User: The target is elongation factor P: MTRVFGTLCLAALAAAAPALADPGGRIDTLDRGEYTCERPGDATTSRGVPAPDQNFKVVNASAYVSNGKRGKYLRLGDQVTMTSGPLKPNRYEMKNGRYLRQLGPDGQPNGLRCVRER
The starting design is an 80-residue minibinder: QENFPFGEVEKEVFRRLLEMYRENGSLPRRTIRKAAQILVEGARGLLTEEQMRRLRRILRRALENAEGQRELIEFLRAAA

Predicted starting complex, target first:
């Protein structure tokens, strides 16, 4: 008497991941202070290359200043957009309360990073 | 309320608040506080003193109770 009975009923259930309809997050703000920006260094150094033209100071819940010129920003969840002013239309992903990575046109990090030091 | 000269950032905040209220039946206090910061700062110099006092009062009441939140929603619908 043989007890081996291999029945393979494999119903491939393709569970379609639900499409996230809204890329924006909760309304939020950036902490006030100075954000200092750098581009990546070359392959021989881990130090960033300063990008002072990209530096900005968050002055309140809706405004920044970059190189003496004022603009507006909007934070939705971890996404930050410069909506007017000299840094328009820069977009960033916030990694923590002090660290931003700039996003390129494809929505991927482009290497520029900004850190709030004060 | 038809004459509040809000810009694009403020109008996006309105849409997000209205959507959240429709989905959840309420607004978290943290969300109201953040929106208030954005709206008050964004409207500075654009609203009359009377309009600003009304905006601040509506936002304050929305932090107090559910009736205040309904009043905020009505204000946002009219201003959008």
Where do they meet?

Reply: The site spans the target's loop from Gly24 to Thr29, the stretch from Asn60 to Ser62, and strand residues including Lys72, Leu74 and Thr83. The binder's first helix lies against those strand residues and Ile27, while its second runs past Asp28, Thr29, Asn60 and Ala61. All structures and binding effects here are computed, not measured, and may be mistaken.

User: How would binding shift if the binder took on Ala35Trp?

Reply: It would likely weaken sharply. Ala35, in the second helix, only grazes the target's Ile27, and with tryptophan there is no reliably placed complex. The large ring probably has too little room. The starting design remains the parent, meaning the best design so far, on which each round builds.

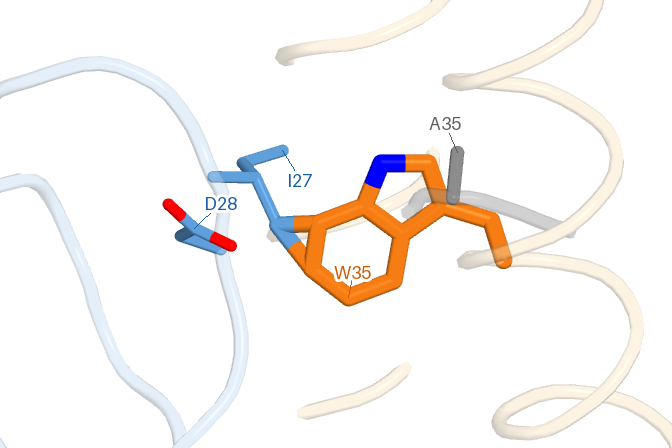
Ala35Trp is shown beside target Ile27 and Asp28, with the old side chain gray, the new one orange and target residues blue. Each close-up shows one of several predicted models, with close polar atoms joined by dashes; the discussion ignores those that don't recur across predictions.

User: Would dropping Leu17Met + Ala35Val from the panel mean missing a better binder?

Reply: No, predicted binding declines. Val35 now rests against the target's Ile27, but Met17 in the first helix scarcely reaches that residue, where leucine sat snugly. The trade may be a poor one, though neither mutation can be blamed alone.

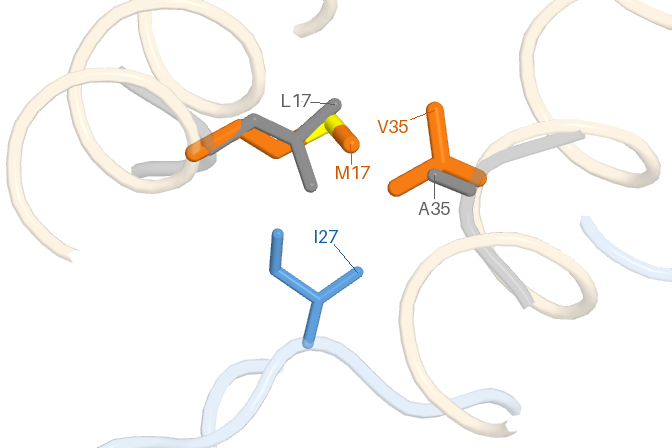
Leu17Met + Ala35Val is shown near target Ile27, with the old binder laid onto the new pose.

User: Is the Lys34Arg variant worse at binding than the parent?

Reply: Yes, it is predicted to be worse. From the second helix, both side chains lie along the target's Ile27, Asp28 and Thr29 and form a salt bridge with Asp28. Only lysine also hydrogen-bonds to Thr29, which suggests that positive charge is just part of its job.

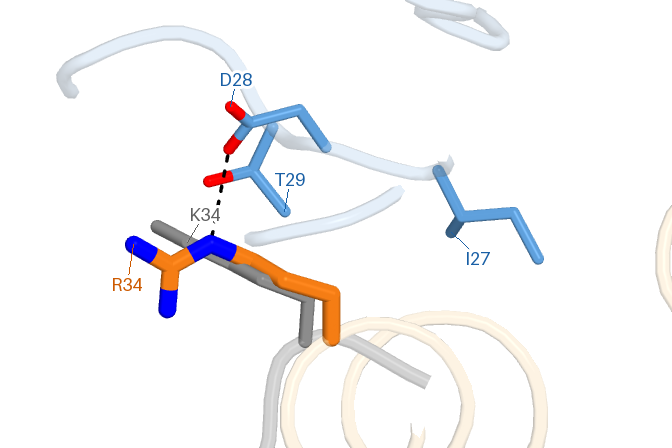
Lys34Arg is shown with target Ile27, Asp28 and Thr29.

User: What's the verdict on Arg30Val + Gly42Ala?

Reply: Unfavourable, with much weaker predicted binding and no dependable pose. In the parent's second helix, Arg30 pairs with the target's Asp28, despite sitting near the like-charged Arg26, and Gly42 brushes the target's Ser62 and Lys72. Losing the salt bridge or crowding position 42 could each be responsible.

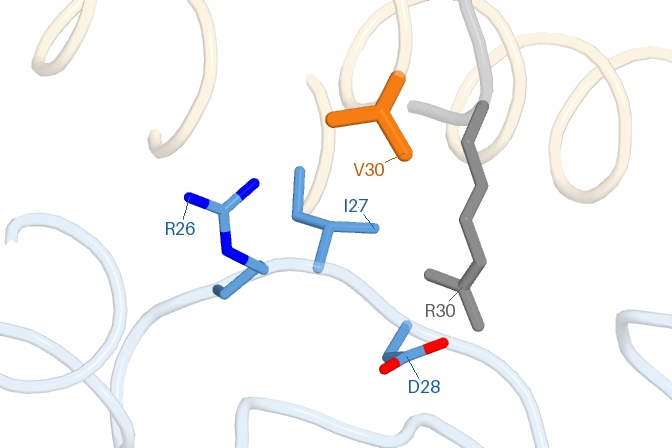
Arg30Val is shown with target Arg26, Ile27 and Asp28.

User: What would Glu10Leu + Ile38Leu do to binding?

Reply: It would probably weaken greatly, and no convincing complex emerges. Leucine cannot keep the salt bridge from Glu10, in the first helix, to the target's Lys72. It also branches differently from Ile38, which fits against the target's Thr29 and Ala61 from the second helix. This round cannot separate the two effects.

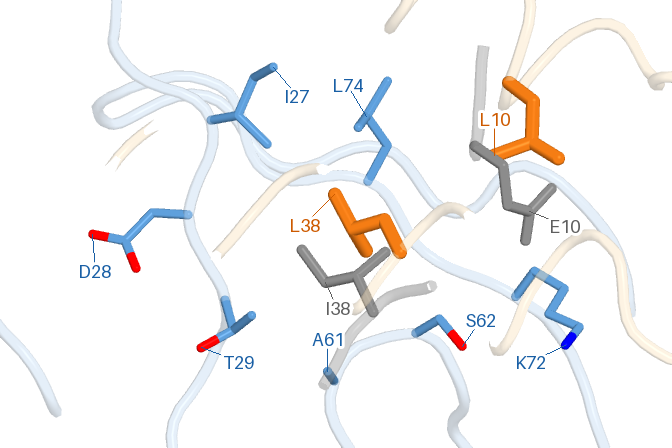
Glu10Leu + Ile38Leu is shown with target residues including Thr29, Ala61 and Lys72.

User: If I drop Glu41Tyr, do I miss a better binder?

Reply: No, it is expected to bind about the same, so the parent stays. Tyrosine keeps this second-helix position against the target's Asn60 but gives up glutamate's hydrogen bond to it. The binder's Val13 also loses touch with the target's Ile27. Neither lost contact appears essential.

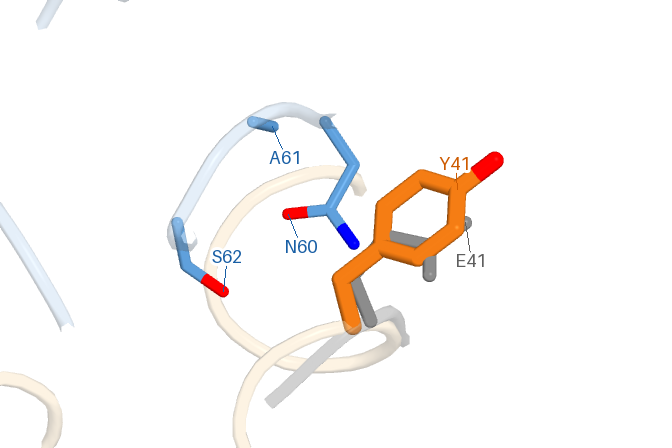
Glu41Tyr is shown with target Asn60, Ala61 and Ser62.

User: Does Gly42Asp bind less well than the parent?

Reply: Yes, modelled binding is weaker. Where glycine made only glancing contact, aspartate gains a hydrogen bond to the target's Ser62 and a salt bridge with Lys72, so the contacts don't explain the result. One possibility is that stripping water from the carboxylate costs more than those bonds repay.

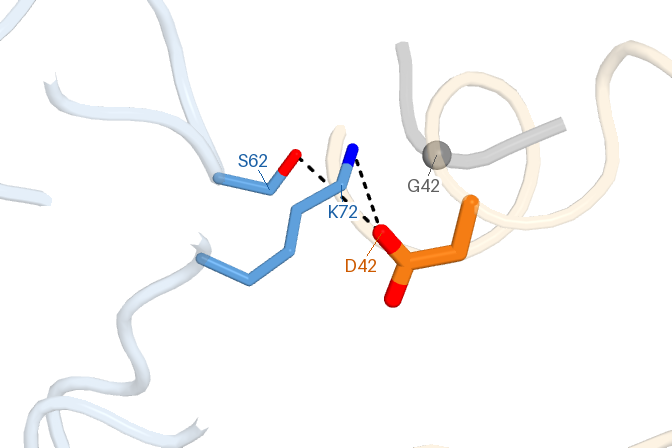
Gly42Asp is shown with target Ser62 and Lys72.

User: What's the verdict on Glu12Met?

Reply: Favourable: predicted binding improves greatly, and this variant becomes the parent. Both side chains reach from the first helix to the target's Leu74, but methionine offers that hydrophobic residue a flexible, nonpolar partner in place of a charge. That likely explains the gain, which comes even though the binder's Val13 loses contact with the target's Ile27.

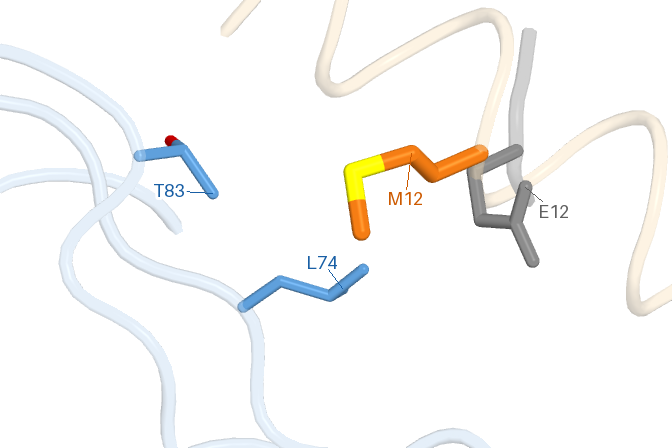
Glu12Met is shown with target Leu74 and Thr83.

User: How would binding shift with Arg16Gly + Glu41Leu?

Reply: It would likely fall steeply, with no trustworthy pose. In the parent, Arg16 of the first helix hydrogen-bonds to the target's Gly25 backbone and leans on Ile27. The binder's Glu41 hydrogen-bonds to the target's Asn60 and pairs with Arg70. Neither replacement can make those polar bonds, and glycine may also loosen the helix.

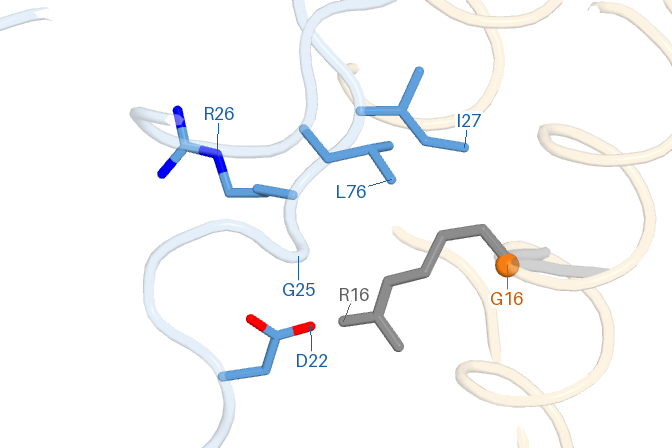
Arg16Gly is shown near target Asp22, Gly25 and Ile27, with the variant laid onto the earlier design's pose.

User: Would leaving out the binder's Leu18Ala + Leu76Ala mean missing an improvement?

Reply: Yes, keep it; it is predicted to bind better, and both mutations join Met12 in the parent. Position 18 is in the first helix and position 76 in the fourth, and neither touches the target consistently, before or after. The binder's Val9 loses a contact with the target's Leu74, which offers no explanation for the gain.

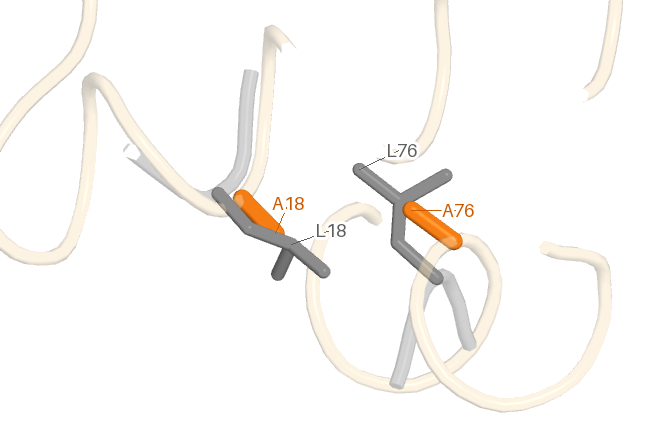
The binder's Leu18Ala + Leu76Ala is shown, with no target residue close enough to draw.

User: Is Met12Val worse at binding than this parent?

Reply: Yes, the prediction is worse, so Met12 stays. Valine still touches the target's Leu74, as methionine and glutamate do. Being nonpolar seems not to be the whole story: methionine's length may cover Leu74 better, and valine's branching near the backbone suits a helix less well.

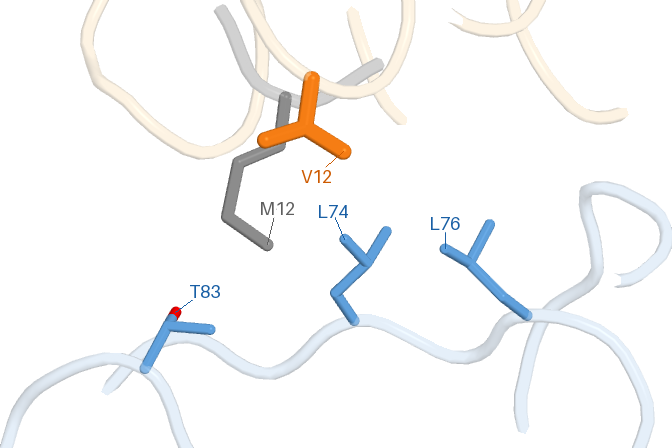
Met12Val is shown with target Leu74, Leu76 and Thr83.

User: What's the verdict on Lys34Ala + Ile38Asn?

Reply: Unfavourable: computed binding is far weaker, and the binder's placement becomes uncertain. Alanine cannot make Lys34's bonds to the target's Asp28 and Thr29, while asparagine puts a polar amide where Ile38 met the target's Thr29 and Ala61. Either or both could undo the second helix's hold.

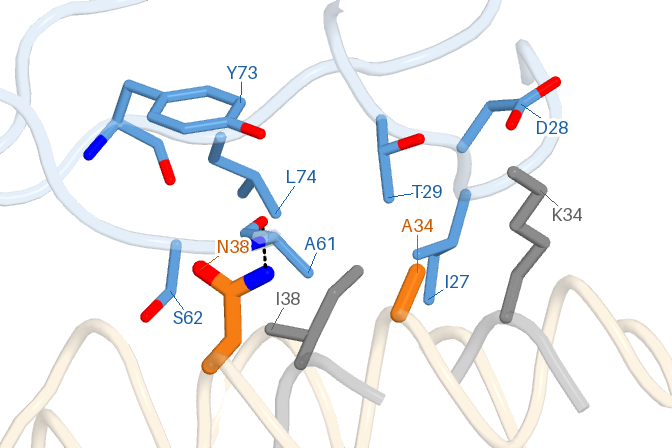
Lys34Ala + Ile38Asn is shown with target residues including Asp28, Thr29 and Ala61.

User: How would binding respond to Phe14Leu?

Reply: It would probably strengthen, and Leu14 is carried forward. Neither side chain at this first-helix position has a lasting contact with the target. Elsewhere, the binder's Glu41 gains a hydrogen bond to the target's Ala61 backbone, while the binder's Gly42 backbone loses one to the target's Lys72. The smaller residue may let the helices settle differently, but that exchange doesn't clearly account for the gain.

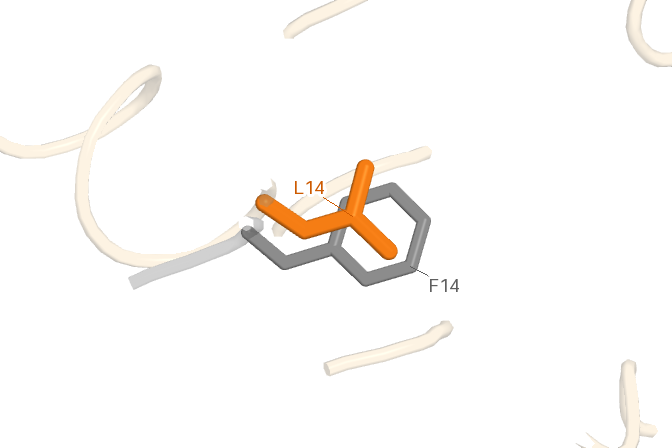
Phe14Leu is shown, with no target residue near enough to draw.

User: Suppose I drop Ala18Leu. Would I miss a better binder?

Reply: No, predicted binding is about the same, and the parent keeps Ala18. Neither residue holds a contact with the target. Since restoring leucine changes little, the earlier paired gain may owe more to the binder's Leu76Ala, although Leu14 is now present too.

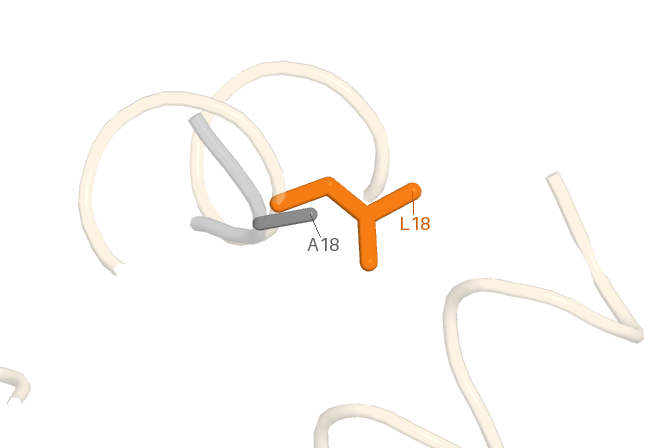
Ala18Leu is shown, with no target residue within drawing range.

User: Is Val9Asp + Arg16Leu a poorer binder than the parent?

Reply: Yes, far poorer by prediction, with no well-defined complex. Aspartate puts a charge where Val9, in the first helix, nestles against the target's Lys72 and Thr83. Leucine cannot reproduce Arg16's hydrogen bonds to the target's Gly24 and Gly25 backbone. Both rounds that replace Arg16 fare badly, but each includes a second mutation.

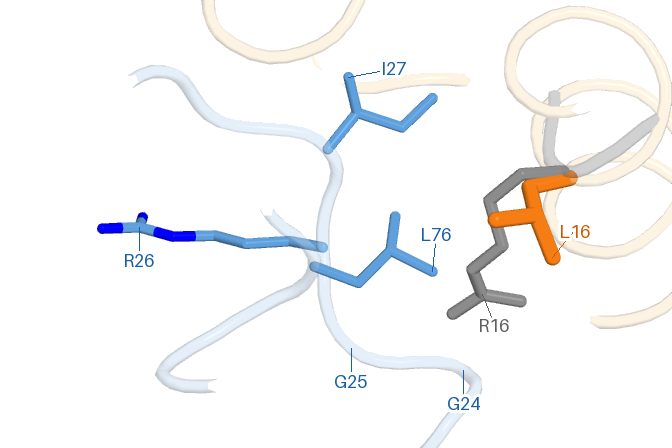
Arg16Leu is shown near target Gly24, Gly25 and Ile27, with the variant laid onto the earlier design's pose.

User: What's the verdict on Ile38Trp?

Reply: Unfavourable, with a large drop in predicted binding. Tryptophan leaves isoleucine's place on the target's Thr29 and Ala61, lying instead against Ser62 and Leu74 and hydrogen-bonding to the Tyr73 backbone. The binder's Val13, Lys34 and Ala35 pick up contacts, but Val9, Met12 and Lys34 part from the target's Lys72, Leu74 and Ile27, respectively. The bulky ring seems to push the interface into a poorer arrangement.

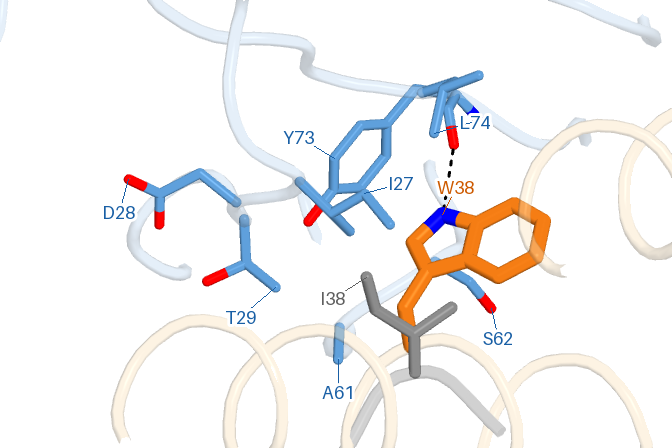
Ile38Trp is shown with target residues including Thr29, Ala61, Ser62, Tyr73 and Leu74.

User: Which design comes out best overall?

Reply: The one carrying Glu12Met + Phe14Leu + Leu18Ala + Leu76Ala, which has a confidently modelled interface and is predicted to bind far better than the start.
Its sequence is: QENFPFGEVEKMVLRRLAEMYRENGSLPRRTIRKAAQILVEGARGLLTEEQMRRLRRILRRALENAEGQRELIEFARAAA

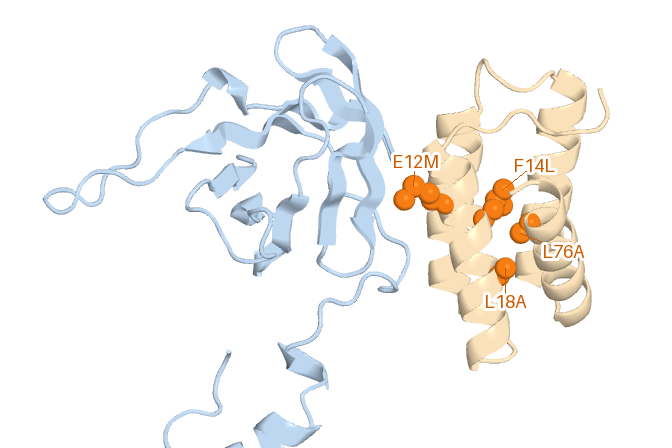
The whole final complex is shown with the target pale blue, the binder pale orange and side chains that differ from the start as orange spheres.

User: So what does this target want from a binder?

Reply: On the first helix, the predictions favour a long nonpolar side chain at position 12, with methionine the best of those tried against the target's Leu74. On the second, they favour lysine over arginine at 34, bonding to the target's Asp28 and Thr29, and isoleucine at 38, against Thr29 and Ala61.

The best design also keeps Val9 on the target's Thr83, Leu17 on its Ile27, Arg16 bonded to its loop backbone, and Glu10 and Arg30 paired with its Lys72 and Asp28. These binder positions change only in double mutants, so their individual importance is less certain. Position 41 tolerates tyrosine, and away from the interface, smaller residues at binder position 14 and probably 76 appear to help.

The predictions argue against tryptophan at 35 or 38, aspartate at 42, and combinations that strip away the binder's charged contacts. Extra contacts alone are a poor guide, since a side chain can add bonds and still lower predicted binding.